Mutations in a nanobody modelled against a Micrococcales helix-turn-helix regulator

The starting design was a 118-residue nanobody set against helices and adjoining loops of a helix-turn-helix transcriptional regulator from Micrococcales, possibly one domain of that protein. All structures and outcomes here were predicted by computation, and none was measured. Residues are numbered sequentially along each chain, not by an antibody scheme.

Target: MIMKLSELQSHDATIRERQEDDPEYAAEAERLALAGAVSLAVVRYRAQHNLTQTAFGRMLNWKQPQVARLERGDTVPSLDSLQRLARVGVIEVHIEQQATYVRALAAS

Starting design: QVQLQESGGGLVQPGGSLRLSCIASGRTSSIYVTGWFRQVPGKERTFVSGILWSSGITYYVNSVKGRFTISRDRAKNTVYLQMNSLKPEDTAVYYCAADTGDDGPLYWGQGTQVTVSS

Here is the predicted structure of the unmutated complex.
Amino acid sequence: MIMKLSELQSHDATIRERQEDDPEYAAEAERLALAGAVSLAVVRYRAQHNLTQTAFGRMLNWKQPQVARLERGDTVPSLDSLQRLARVGVIEVHIEQQATYVRALAAS
Amino acid sequence: QVQLQESGGGLVQPGGSLRLSCIASGRTSSIYVTGWFRQVPGKERTFVSGILWSSGITYYVNSVKGRFTISRDRAKNTVYLQMNSLKPEDTAVYYCAADTGDDGPLYWGQGTQVTVSS
Repeated sequence: MIMKLSELQSHDATIRERQEDDPEYAAEAERLALAGAVSLAVVRYRAQHNLTQTAFGRMLNWKQPQVARLERGDTVPSLDSLQRLARVGVIEVHIEQQATYVRALAAS
Repeated sequence: QVQLQESGGGLVQPGGSLRLSCIASGRTSSIYVTGWFRQVPGKERTFVSGILWSSGITYYVNSVKGRFTISRDRAKNTVYLQMNSLKPEDTAVYYCAADTGDDGPLYWGQGTQVTVSS
């Protein structure tokens, strides 16, 4: 599943009040969409596998506060963090000309 | 620490609509993410839609995109799932889930039955 900036804008009325051609607003919205998509992918994965944040963190060599910070969805994960999530099969990372986004992988 | 109660399920014909509600109580200020899952007997619970509590960013599985809308009312500590154009394949028990900052499993409601049948 892919979360794109356009999907965010369609679900948030306050976004319609902002100038869509403002580059600083568009860049911030894109960062928030990526952070949110990663958060939801991790929460989905933990729910499907019935994992605590501590148990999930062991898969990544992270402590529980690092998982909790990721799940808050308010800061963009580092490239290292994205790579770790991809290696354990939580997400795929896509870097394209117009967007960076993640796709949540099905739990197995 | 957090209790969730779903409501709004029922029997509806194909093409019909239902609106599910999930009311949170307890330490609701700690909730980061809420979402909806569904389960058909004999199968595992599967994700349907989620929403980040603070930012309002949403996510949907492909099979419900364009038909289902998740939303929240922060003043009422309530998450909604508006389900339109319902299909028999949507028949399931729908569960609300919440993720908090504590180190436990996700919190779950008791579920609400949605049945789509002619």

In CDR1, binder Y32 lay against target E71 and R72, and V33 against target V43. CDR2 residues L52, I57 and Y59 covered target G36, L40 and the N-terminal region. CDR3 reached target R46, Q53, T54 and Q64, while framework F37, F47 and W108 met target R44 and A47. Each trial mutated the best design so far, called the reference, and was compared with it.

1. Y59Q replaced a CDR2 tyrosine that touched target M1, M3 and L40 and hydrogen-bonded to the M1 backbone. The mutation was computed to be strongly favorable and entered the reference. Q59 kept L40 and hydrogen-bonded to target R44, while the M1 and M3 contacts disappeared, as did that of binder Y60 with target H11. A slender polar side chain apparently suited this helix face better than a ring.

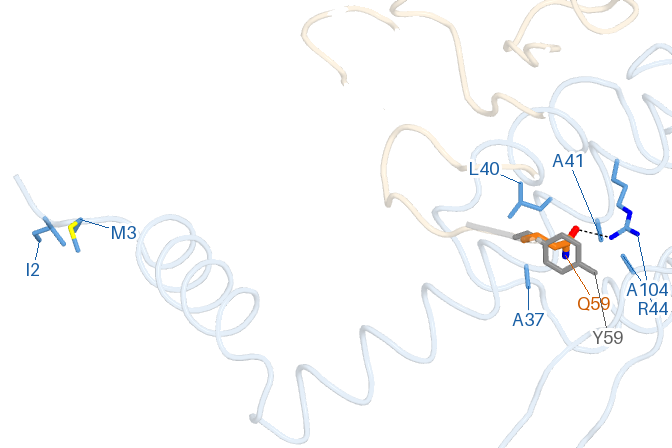
Y59Q near target M3, L40 and R44, with the old side chain gray, the new one orange and target residues blue. Each close-up shows one of several predicted models, with close polar atoms joined by dashes; only those that persist from model to model count as bonds in the text.

2. Y32Q+I57F changed the CDR1 tyrosine beside target E71 and R72 and a CDR2 isoleucine that now rested on target A33 and G36. The pair was computed to be favorable, and both were carried forward. Q32 retained only R72, whereas F57 extended to target A37 and L40. Small residues leave a shallow helix surface that a flat ring can cover, a plausible explanation, although this trial did not separate the mutations.

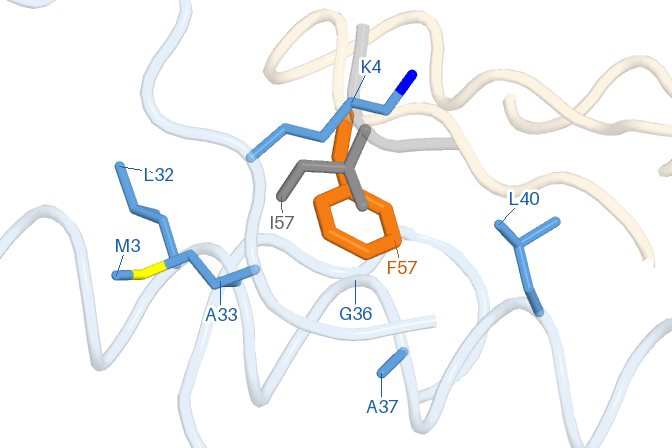
I57F beside target A33, G36, A37 and L40.

3. S55N+L106A altered a CDR2 serine without a persistent contact and a CDR3 leucine lying against target R46 and A47. The result was computed to be strongly unfavorable. N55 only grazed the target, A106 no longer reached R46, and binder G101 lost its backbone hydrogen bond to target Q64. Shortening the leucine may have loosened CDR3, but S55N could also have contributed.

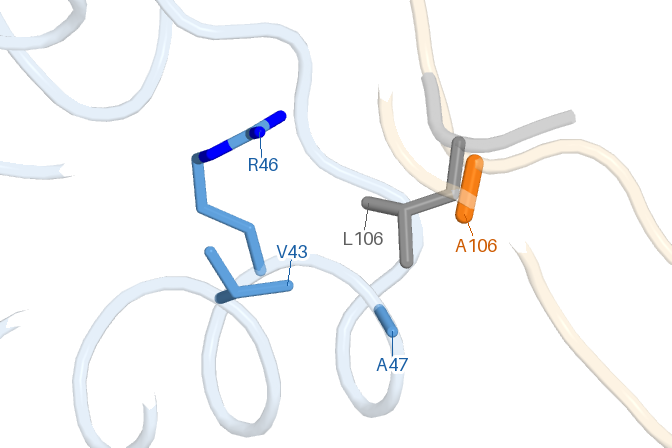
L106A near target V43, R46 and A47.

4. F57S+Q59Y exchanged the ring covering target A33, G36, A37 and L40, and the glutamine touching L40. Together they were computed to be highly unfavorable. S57 made no lasting contact and Y59 touched only L40. The change probably uncovered the nonpolar patch while also undoing the benefit of trial 1.

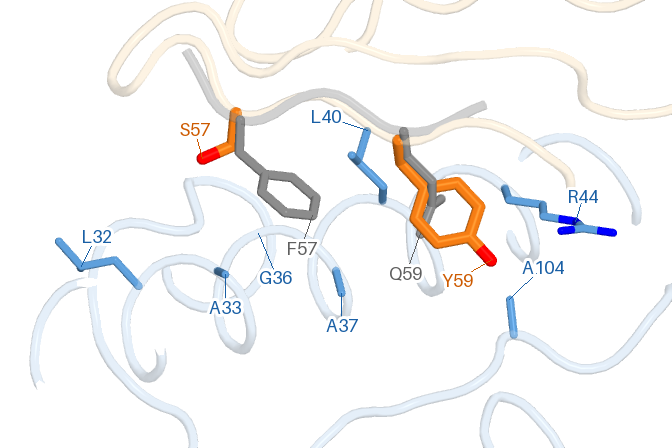
F57S+Q59Y with target A33, G36, A37, L40 and R44.

5. D99Y replaced a CDR3 aspartate that touched target V43 and formed a salt bridge with R46, while lying near the like-charged E71. This single mutation was computed to be strongly unfavorable. Y99 hydrogen-bonded to target Q53 and E71, but the salt bridge disappeared, along with the binder's G101 bond to target Q64 and L106 contact with R46. The bulky ring probably disturbed the seating of the loop.

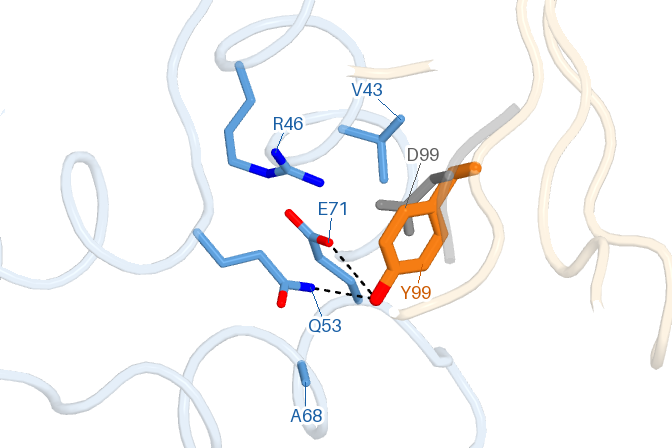
D99Y among target V43, R46, Q53 and E71.

6. Q32Y restored tyrosine where glutamine touched target R72. It was computed to be essentially neutral, and the reference kept Q32. Y32 regained target E71 without evident benefit, which suggested that I57F had supplied the gain in trial 2.

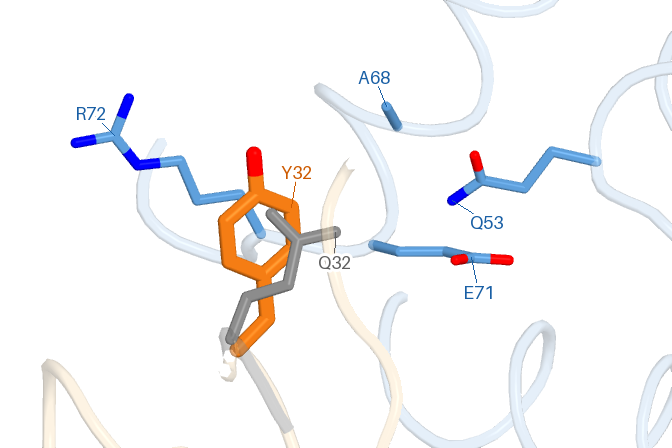
Q32Y beside target E71 and R72.

7. D99L+D103N removed the aspartate paired with target R46 and another that hydrogen-bonded to target Q53 and T54. The combination was computed to be markedly unfavorable. L99 lay against target V43 and E71, N103 retained only target Q64, and the bond from binder G101 to Q64 was lost. Losing polar anchors in CDR3 was the likely cost, though neither mutation was isolated.

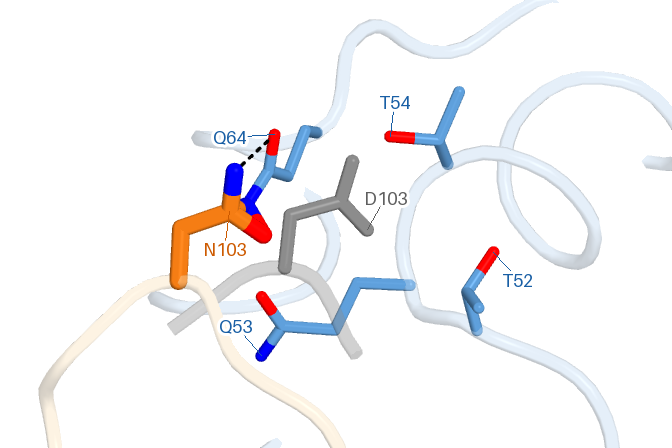
D103N near target Q53, T54 and Q64.

8. S54G+T58R+P105K changed three peripheral residues: CDR2 S54 grazed target R72, T58 had no regular partner, and CDR3 P105 brushed target R46 and N50 to T52. The set was computed to be favorable and became the reference. G54 and R58 held no contacts, and K105 stayed marginal. Binder G104 gained a backbone-to-backbone hydrogen bond with target Q53, while D103 lost its bonds to Q53 and T54. Removing proline may have let CDR3 settle differently, but the contacts did not clearly explain the gain.

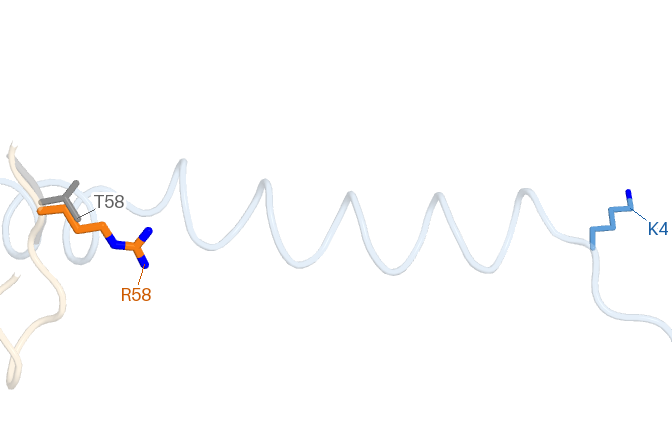
T58R with target K4.

9. G50I+G101L+L106N altered a CDR2 glycine close to target L40, the glycine bonded to target Q64, and the leucine against target R46 and A47. These were computed to be severely unfavorable. No reliable binding arrangement emerged, so new contacts could not be assigned. Crowding at either glycine or loss of the leucine's nonpolar surface could have been responsible.

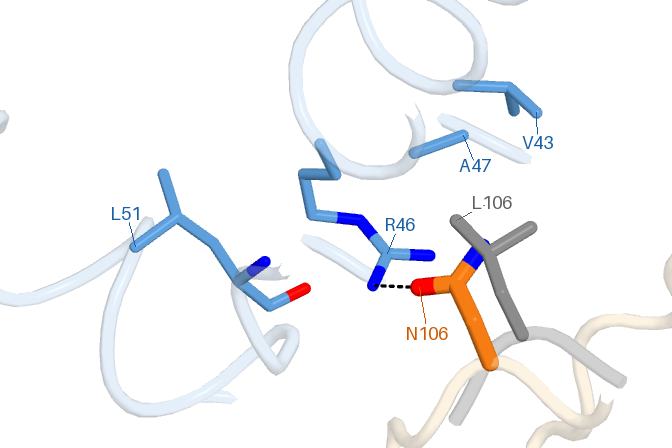
L106N near target V43, R46 and A47.

10. Q32Y+D99L replaced the glutamine that touched target R72 and now bonded to the A68 backbone, together with the aspartate bridging to target R46. The outcome was computed to be strongly unfavorable. The nanobody moved, L99 touched only target E71, and CDR3 lost its backbone bonds to target Q53 and Q64. Since Q32Y had been neutral on an earlier reference, leucine in this charged site was the likelier cause.

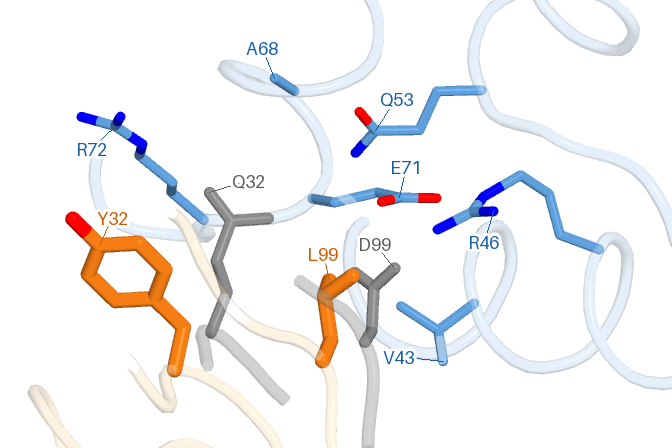
Q32Y+D99L with target V43, R46, A68, E71 and R72.

11. F57L+G101E changed the ring on the target's A33 to L40 patch and the glycine bonded to target Q64. The pair was computed to be very unfavorable. L57 reached only target G36. E101 kept the backbone bond and added a salt bridge to target R72, but binder G104 lost its bond to target R46. The new charge pair apparently could not offset reduced helix coverage or a disturbed loop.

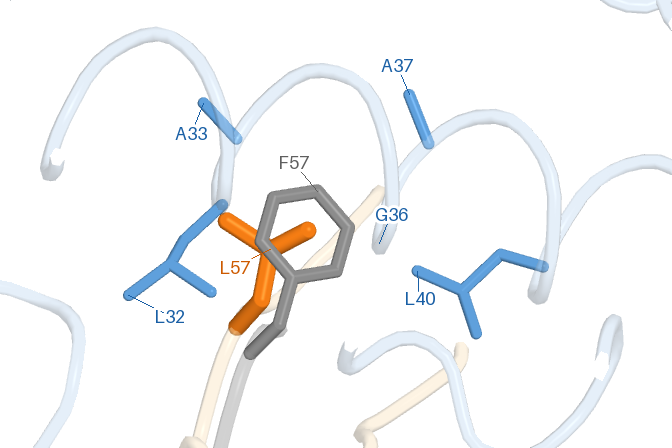
F57L beside target A33, G36, A37 and L40.

12. D99N+D102H+G104S altered the aspartate paired with target R46, another grazing Q64, and the glycine whose backbone bonded to R46 and Q53. The net effect was computed to be about neutral, leaving the reference unchanged. N99 hydrogen-bonded to target E71, H102 remained marginal and S104 kept the R46 bond. Binder T100 gained a bond to target Q53, and D103 to Q53 and T54. The salt bridge was thus dispensable here, perhaps because a similarly sized amide relieved repulsion from E71 while other bonds compensated.

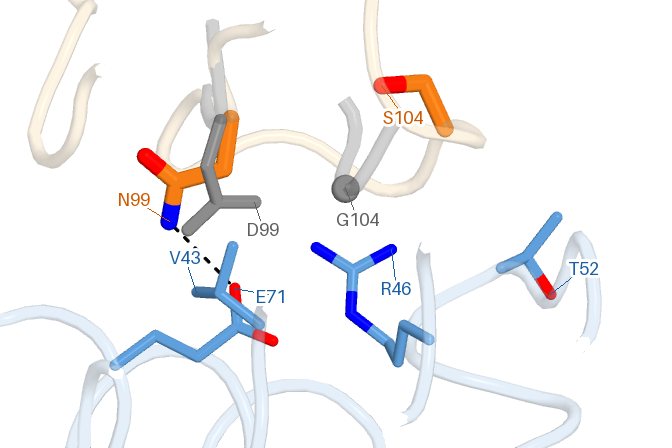
D99N+G104S near target V43, R46, T52 and E71, with the old binder laid onto the new pose.

13. G50M+L106R replaced the glycine near target L40 and the leucine against target R46 and A47. They were computed to be strongly unfavorable, and the complex could not be modelled with confidence. Methionine may have lacked room, or arginine may have been repelled by R46.

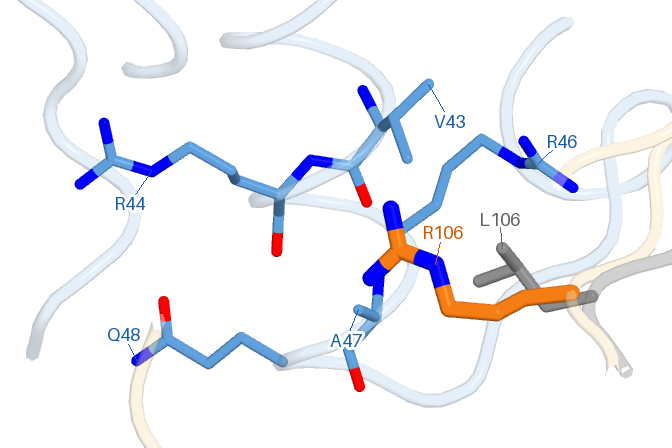
L106R near target R44, R46 and A47, with the variant laid onto the earlier design's pose.

14. V33W+K105D changed the CDR1 valine touching target V43 and the lysine brushing target R46 and T52. This combination was computed to be highly unfavorable. W33 added target L40 and D105 only grazed T52, but the nanobody shifted and Q59 lost its bond to target R44. The large indole may have displaced the binder, although the charge reversal was not tested separately.

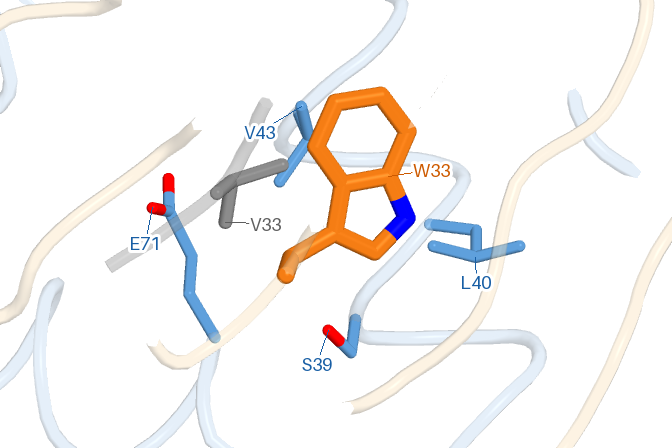
V33W beside target S39, L40, V43 and E71.

15. Q32D+S55D substituted the glutamine at target A68 and R72 and a serine with no stable partner. The pair was computed to be strongly unfavorable and gave no dependable placement. Added negative charge near target E71 was one possible cause, but no contacts were available to support it.

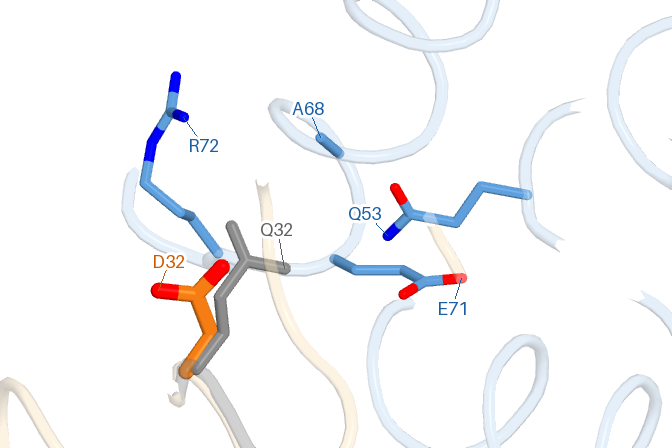
Q32D near target A68, E71 and R72, with the variant laid onto the earlier design's pose.

16. Q59Y+K105W replaced the glutamine engaging target L40 and R44 and the lysine at the edge of target R46 and T52. The result was computed to be unfavorable. The binder repositioned, with W105 resting on T52 and Y59 only skimming L40 and R44. The missing R44 hydrogen bond was consistent with the preference for glutamine in trial 1.

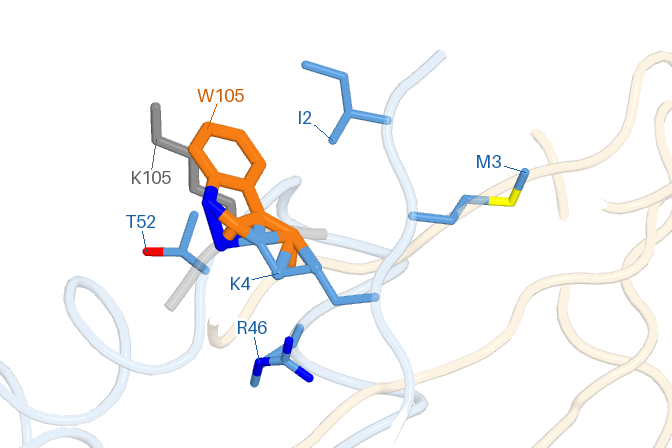
K105W with target R46 and T52.

17. Q59W+D99R changed the binder's partners for target R44 and R46, respectively. Jointly they were computed to be severely unfavorable, with no credible docking. An oversized ring at 59 and a long, positive side chain facing R46 were both plausible liabilities.

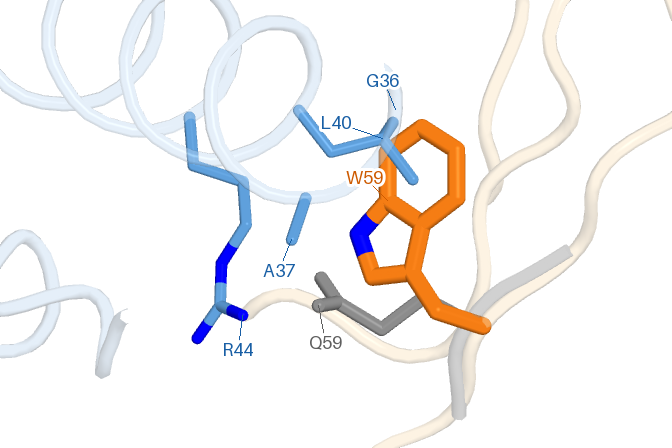
Q59W near target A37, L40 and R44, with the variant laid onto the earlier design's pose.

18. Q32D+Q59Y+D99I replaced the residues that bonded to target A68, R44 and R46, respectively. The set was computed to be strongly unfavorable. In a displaced arrangement, D32, Y59 and I99 still touched target R72, L40 and V43, but all the original polar bonds at these positions were gone. Surface contact alone apparently did not substitute for them.

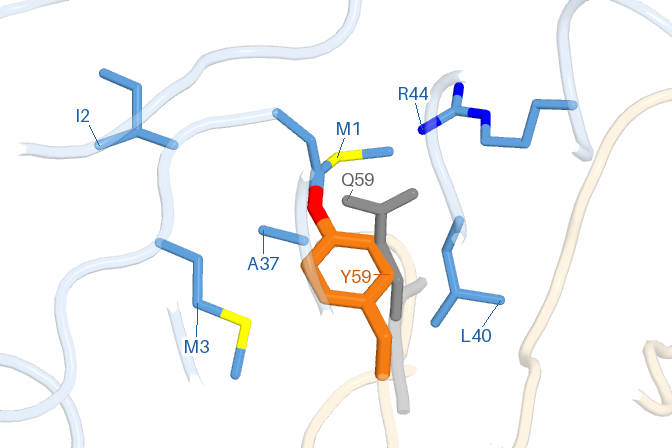
Q59Y with target M1, M3, L40 and R44.

19. L52F+D99G+G101L altered the CDR2 leucine against target S39, L40 and G73, the aspartate paired with R46, and the glycine bonded to Q64. These were computed to be very unfavorable, and the binder's position was uncertain. Crowding and loss of a polar anchor were both possible, and no single mutation could be blamed.

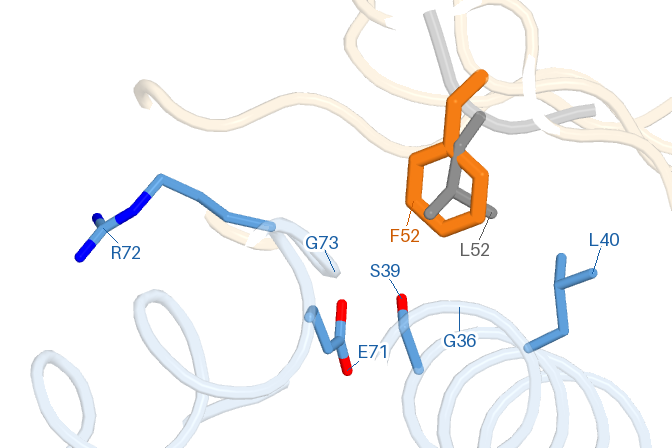
L52F among target S39, L40, R72 and G73.

The best design overall came from trial 8 and carried Y32Q+S54G+I57F+T58R+Y59Q+P105K. It was computed to be much more favorable than the start, with a confidently predicted interface.

Final design: QVQLQESGGGLVQPGGSLRLSCIASGRTSSIQVTGWFRQVPGKERTFVSGILWGSGFRQYVNSVKGRFTISRDRAKNTVYLQMNSLKPEDTAVYYCAADTGDDGKLYWGQGTQVTVSS

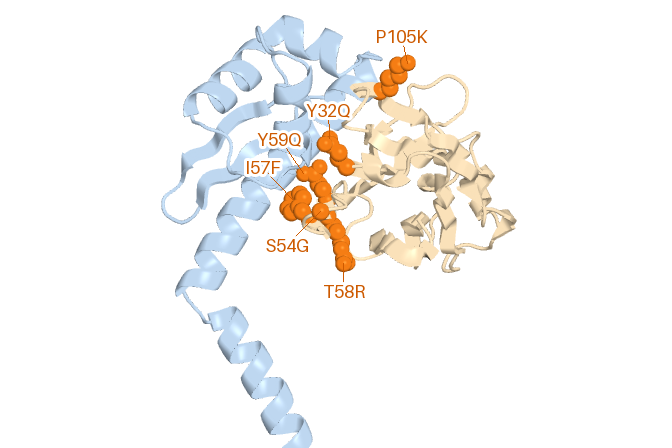
The final complex, with the target pale blue, the binder pale orange and side chains that differ from the start as orange spheres.

The predictions favored a binder that covered the target helix from A33 to A47 with nonpolar groups and met its arginines with compact polar ones. The best-supported choices were phenylalanine at binder position 57, over target A33, G36, A37 and L40, and glutamine at 59, beside target L40 and R44. Binder V33, L52 and L106, with framework F37, F47 and W108, completed that surface. Position 99, between target R46 and E71, suited a small polar residue: aspartate, or asparagine in the one combination tried. The backbones of binder G101 and G104 anchored CDR3 to target Q64, R46 and Q53, while position 32 accepted glutamine or tyrosine.

The predictions argued against aromatic rings at binder position 59, smaller residues at 57, and bulky or nonpolar side chains at 99. Enlarging V33, G50, L52 or G101, replacing L106 and placing aspartate at 32 also accompanied losses, though only in combination with other mutations. An added contact or salt bridge was not enough when the existing helix coverage or CDR3 hydrogen bonds were lost with it.